The target was a TlpA disulfide reductase family protein from Nannocystis.

Target sequence: MFLLSACEPKPASQAPGGAAPATAEAPAPALAGPSLAGAGTTVDLAAMRGKLVLVDFWASWCEPCRREMPELEALYKRHQASGLELIGVSMDEARGDAEAFLRDVPVSFPMIFDEGQALAKSWSPPKMPTLYVVDQDGKVAKVIAGEVKFAELEAEVTQRLGGG

Starting minibinder sequence: MEEVYKEFYELMKKGLSEEEVDKFFEKNGEFEDLYKFYKFAKRKIKSGKYTLETFLRKLKYFF

Every structure described here, and every gain, loss or lack of change, was estimated by computation rather than measured.

## Candidate 1

Isoleucine in place of the binder's Lys36, with phenylalanine in place of its Tyr61, was predicted to destabilize the complex severely. Lys36 had formed a salt bridge with target Glu63. Tyr61 had packed against target Trp61, Met91, Lys127 and Met128, with a backbone hydrogen bond to Met128. The edits removed a charge and a hydroxyl group, but no reliable pose emerged to show which mattered.

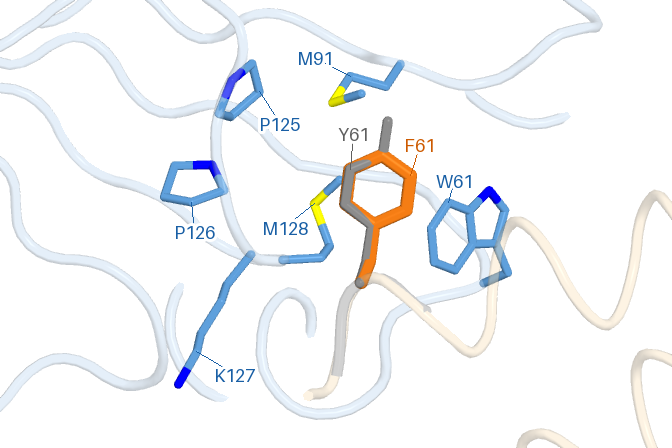
Phenylalanine in place of binder Tyr61 near target Trp61, Met91 and Met128, with the old side chain gray, the new one orange and target residues blue. Only one of the repeated predictions is pictured each time, with dashes for its possible hydrogen bonds; only those that persist from model to model count as bonds in the text.

## Candidate 2

With glutamine in place of binder Glu2 and isoleucine in place of Tyr61, predicted affinity fell sharply. The model could not place this binder with confidence. Glutamine lacks the charge that had paired Glu2 with target Lys127, and isoleucine lacks tyrosine's broad ring, so either edit could have contributed.

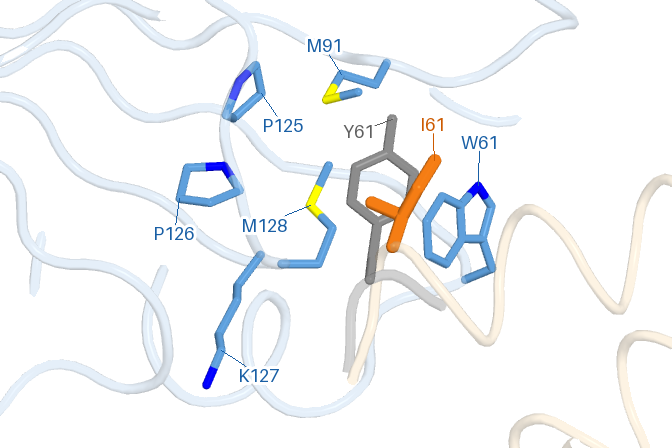
Isoleucine in place of binder Tyr61, overlaid on the earlier pose near target Trp61, Met91 and Met128.

## Candidate 3

Glutamine in place of binder Lys36 and isoleucine in place of Lys44 made binding far less likely, by the model. These helix 3 lysines had formed salt bridges with target Glu63 and Asp97, respectively. Neither replacement could supply a positive charge, and the binder's position became uncertain.

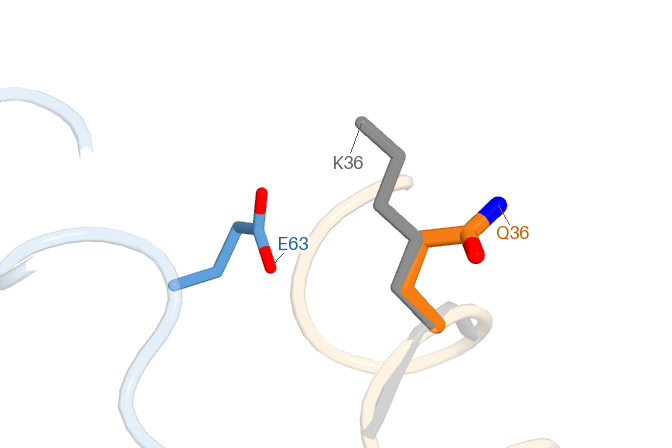
Glutamine in place of binder Lys36, overlaid on the earlier pose beside target Glu63.

## Candidate 4

Lysine in place of binder Arg57, in helix 4, left predicted affinity about level. Arginine had formed a salt bridge with target Glu93, whereas lysine made no persistent contact. That bridge therefore appeared dispensable, and the starting design remained the baseline.

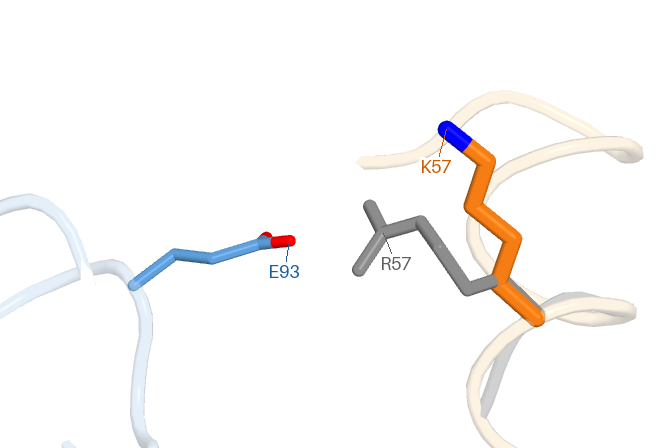
Lysine in place of binder Arg57, near target Glu93.

## Candidate 5

Tryptophan in place of binder Tyr50 was predicted to stabilize the complex. From its loop, tyrosine had only grazed target Trp61 and Glu93, while tryptophan packed against Trp61. The larger ring system probably covered more of this aromatic target side chain. This candidate became the baseline.

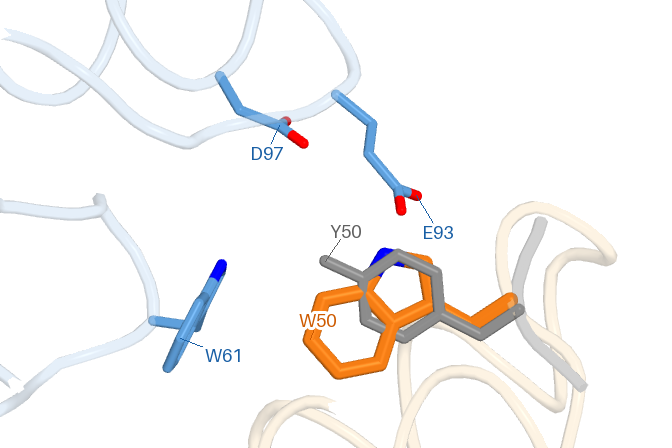
Tryptophan in place of binder Tyr50, with target Trp61, Glu93 and Asp97.

## Candidate 6

Valine in place of binder Thr54 and glutamate in place of Lys58 lowered predicted affinity steeply. Val54 packed on target Glu93, which threonine had scarcely reached, and Trp50 also gained contact there. Glu58 still lay against target Trp61 and added a hydrogen bond to Gln117, but it put a negative charge beside Glu93, lysine's former salt-bridge partner. Binder Phe62 also lost contact with target Cys62 and Met128. Charge repulsion was a plausible cause, although the edits were not separated.

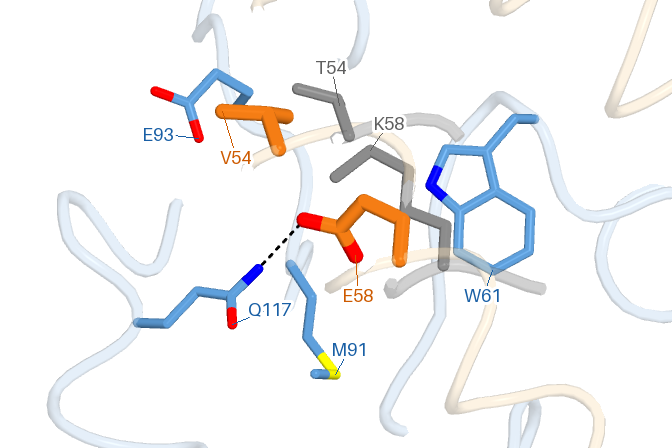
Glutamate in place of binder Lys58 and valine in place of Thr54, with target Trp61, Met91, Glu93 and Gln117.

## Candidate 7

Tyrosine in place of binder Phe37, together with aspartate in place of Tyr61, was predicted to destabilize the complex greatly. Both original rings had packed on target Trp61. No dependable pose was obtained, but a short, charged aspartate would be expected to suit the largely nonpolar surroundings of binder position 61 poorly. The added hydroxyl at 37 could not be judged separately.

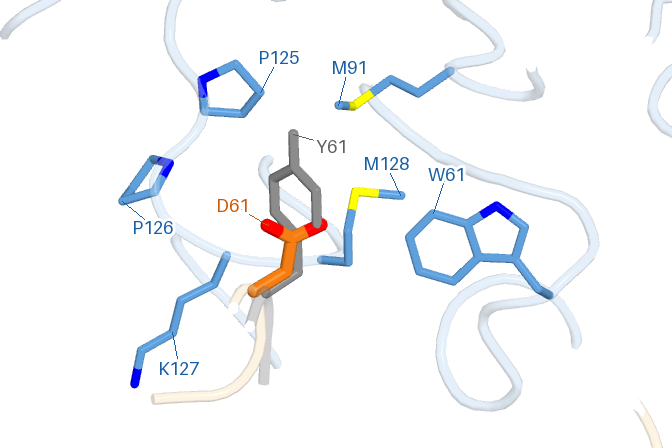
Aspartate in place of binder Tyr61, overlaid on the earlier pose near target Trp61, Met91 and Met128.

## Candidate 8

A binder with tyrosine in place of Asp33 and arginine in place of Lys36 was much less likely to bind, by the model. Asp33 had rested against target Glu63 and formed a salt bridge with Arg67. Since arginine preserved the charge at 36, losing the acid at 33 was a reasonable suspect, though the pose was too uncertain to confirm this.

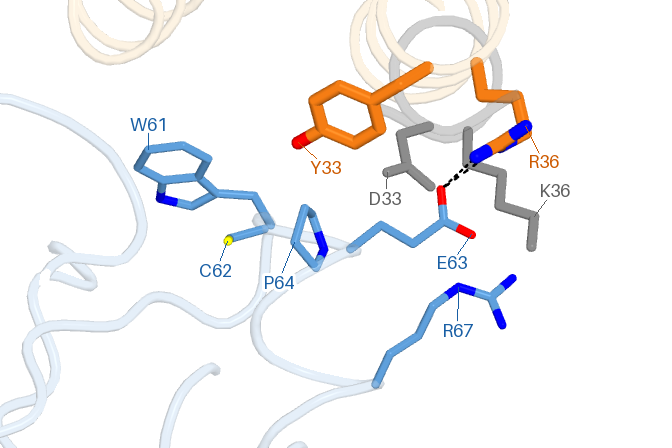
Tyrosine in place of binder Asp33 and arginine in place of Lys36, near target Glu63, Pro64 and Arg67.

## Candidate 9

Asparagine in place of both binder Lys36 and Thr54 had little effect on predicted affinity. Neither asparagine held a lasting contact, so the salt bridge to target Glu63 and the faint contact with Glu93 both disappeared. Loss of the Lys36 bridge alone thus seemed unlikely to explain the earlier declines. The baseline was unchanged.

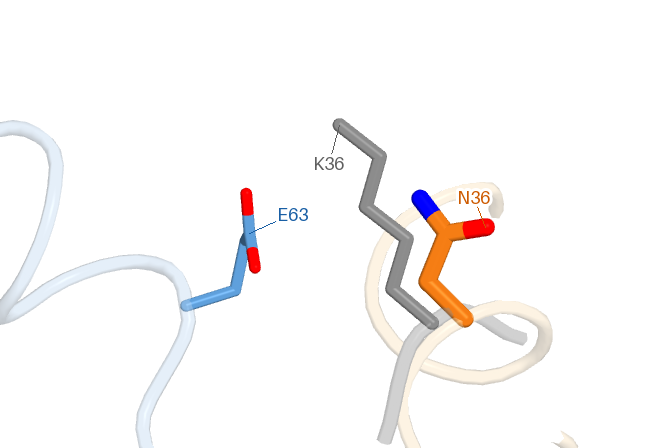
Asparagine in place of binder Lys36, beside target Glu63.

## Candidate 10

With histidine in place of binder Lys44 and valine in place of Phe62, predicted affinity dropped substantially. His44 did not maintain the link to target Asp97. Val62 still touched target Trp61, Pro64 and Met128 but no longer reached Cys62. Binder Tyr61 gained a hydrogen bond to the backbone of target Pro125 and packed on Pro126, while binder Glu2 lost its bridge to Lys127. The new contacts apparently did not offset the lost ion pairs and smaller hydrophobic side chain.

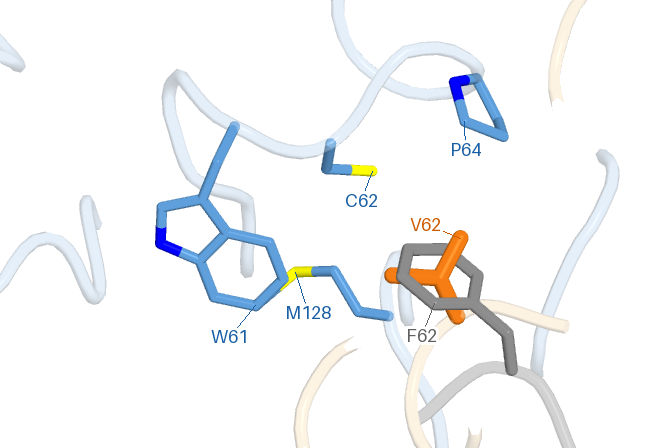
Valine in place of binder Phe62, with target Trp61, Cys62, Pro64 and Met128.

## Candidate 11

Isoleucine in place of binder Asp33 and glutamine in place of Lys44 were predicted to destabilize the complex strongly. The edits removed the charges that had paired with target Arg67 and Asp97, and no credible pose remained. Either or both pairs may have helped to position helix 3.

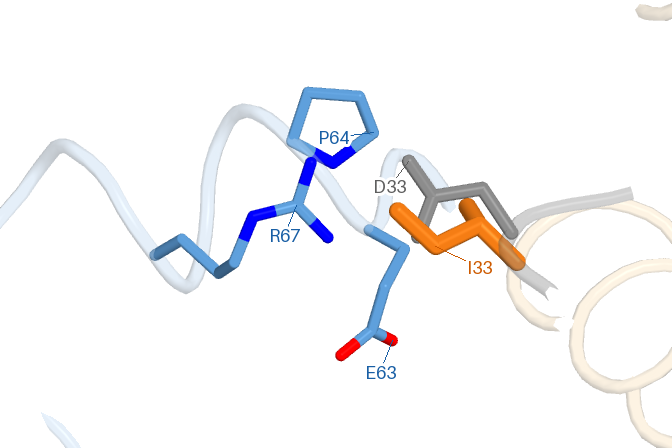
Isoleucine in place of binder Asp33, overlaid on the earlier pose with target Glu63, Pro64 and Arg67.

## Candidate 12

Lysine in place of binder Arg57, now with asparagine in place of Lys58, raised predicted affinity. Asn58 kept the packing on target Trp61 but gave up the bridge to Glu93. This time Lys57 retained its own bridge to Glu93 and added a hydrogen bond to target Gln117. Binder Thr54 gained packing on Glu93, while Phe62 lost contact with target Met128. Because Lys57 alone had been neutral on an earlier baseline, the benefit may have depended on its new neighbors. Both edits were carried forward.

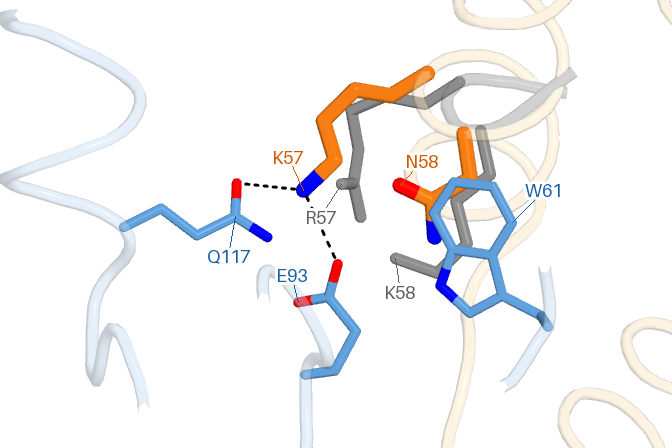
Asparagine in place of binder Lys58 and lysine in place of Arg57, with target Trp61, Glu93 and Gln117.

## Candidate 13

Glutamine in place of binder Phe40 left the design about as likely to bind, by the model. Like phenylalanine, glutamine packed on target Trp61, although binder Tyr61 lost contact with that residue. Binder Lys49 gained a salt bridge to target Asp97 and Trp50 a hydrogen bond to Glu93, which may have compensated for the missing ring. The baseline kept Phe40.

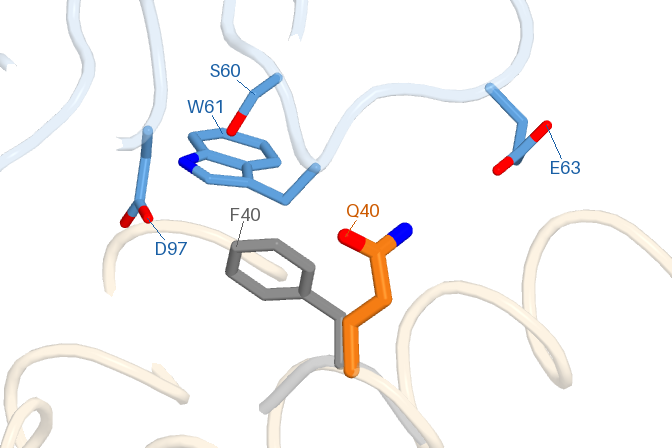
Glutamine in place of binder Phe40, with target Ser60, Trp61, Glu63 and Asp97.

## Candidate 14

Tryptophan in place of binder Phe37 and glutamine in place of Trp50 caused a large fall in predicted affinity. Trp37 still packed on target Trp61, but Gln50 lost the loop's contacts with Trp61 and Glu93. Binder Phe40 also left Trp61, and Asp33 lost contact with target Pro64 and lay near the like-charged Glu63. Binder Phe62 gained packing on Pro64 and Met128. Removing the loop tryptophan probably contributed, and extra bulk at 37 may have disturbed its neighbors.

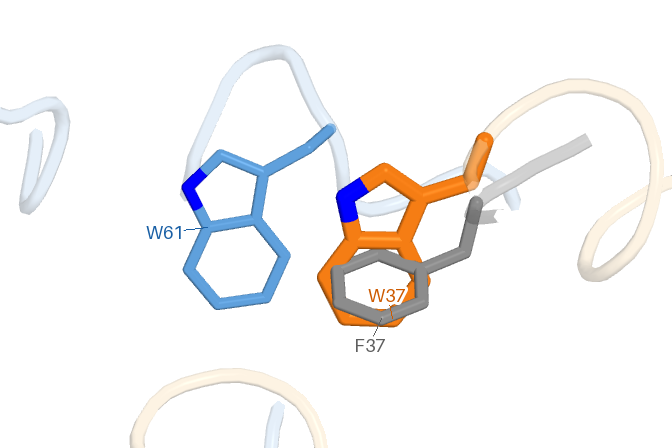
Tryptophan in place of binder Phe37, beside target Trp61.

## Candidate 15

Leucine in place of binder Phe37, with glutamate in place of Lys49, made binding more likely, by the model. Leucine preserved the packing on target Trp61, and loop position 49 had no stable target contact before or after. Binder Phe62 regained target Met128, while Asp33 lost Pro64 and Tyr61 lost Trp61. These shifts did not clearly explain the gain or assign it to either edit. Both entered the baseline.

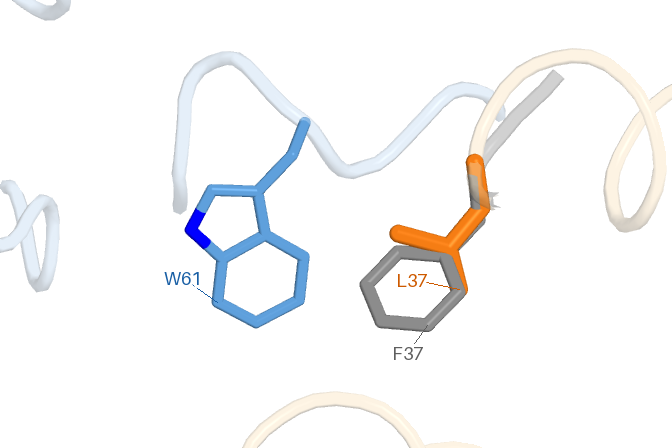
Leucine in place of binder Phe37, beside target Trp61.

## Candidate 16

Methionine in place of binder Asp33 and leucine in place of Tyr61 were predicted to destabilize the complex markedly. Methionine could not form the salt bridge to target Arg67, and leucine offered no ring to lie against Met91, Lys127 and Met128. Without a trustworthy pose, their contributions remained unresolved.

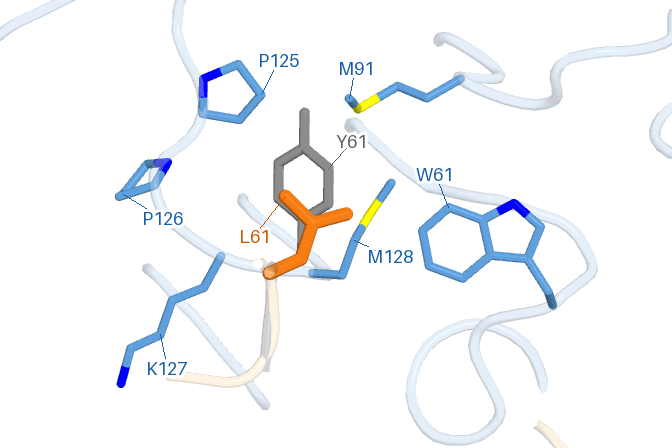
Leucine in place of binder Tyr61, overlaid on the earlier pose near target Met91, Lys127 and Met128.

## Final design and target preferences

Candidate 15 was the best overall, carrying Leu37, Glu49, Trp50, Lys57 and Asn58. Its predicted affinity was far above that of the starting design, and its interface was modelled with confidence.

Final sequence: MEEVYKEFYELMKKGLSEEEVDKFFEKNGEFEDLYKLYKFAKRKIKSGEWTLETFLKNLKYFF

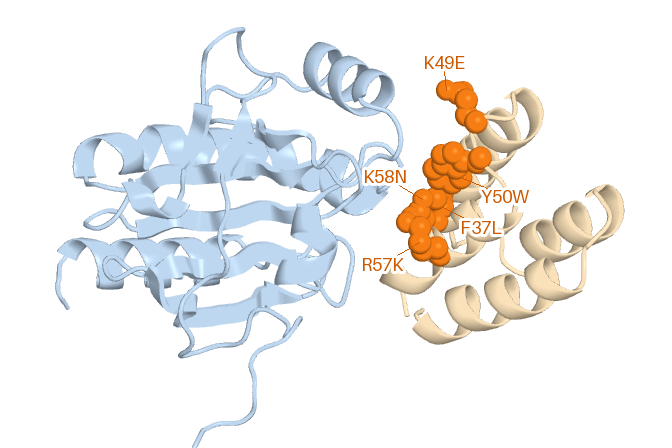
The final complex, with the target pale blue, the binder pale orange and side chains differing from the start as orange spheres.

The predictions favored enclosing target Trp61 with binder Leu37, Phe40, Trp50, Asn58 and Phe62. Tryptophan at 50 was the only gain traced to a single edit, while positions 37 and 40 did not require a ring. Tyrosine at binder position 61 and phenylalanine at 62 were favored against the surface around target Met128, the tyrosine also providing a backbone hydrogen bond.

Around this core, the predictions favored an acid at binder position 33 facing target Arg67, lysine at 44 facing Asp97, and Lys57 with a neutral Asn58 near Glu93. Binder Glu2 and Lys36 also paired with opposite charges, though the latter bridge appeared expendable. The changes to avoid were an acid at binder position 58, removal of Trp50, and replacement of Asp33, Lys44, Tyr61 or Phe62. Each accompanied a large predicted loss, but always alongside another edit, so their individual costs remained uncertain.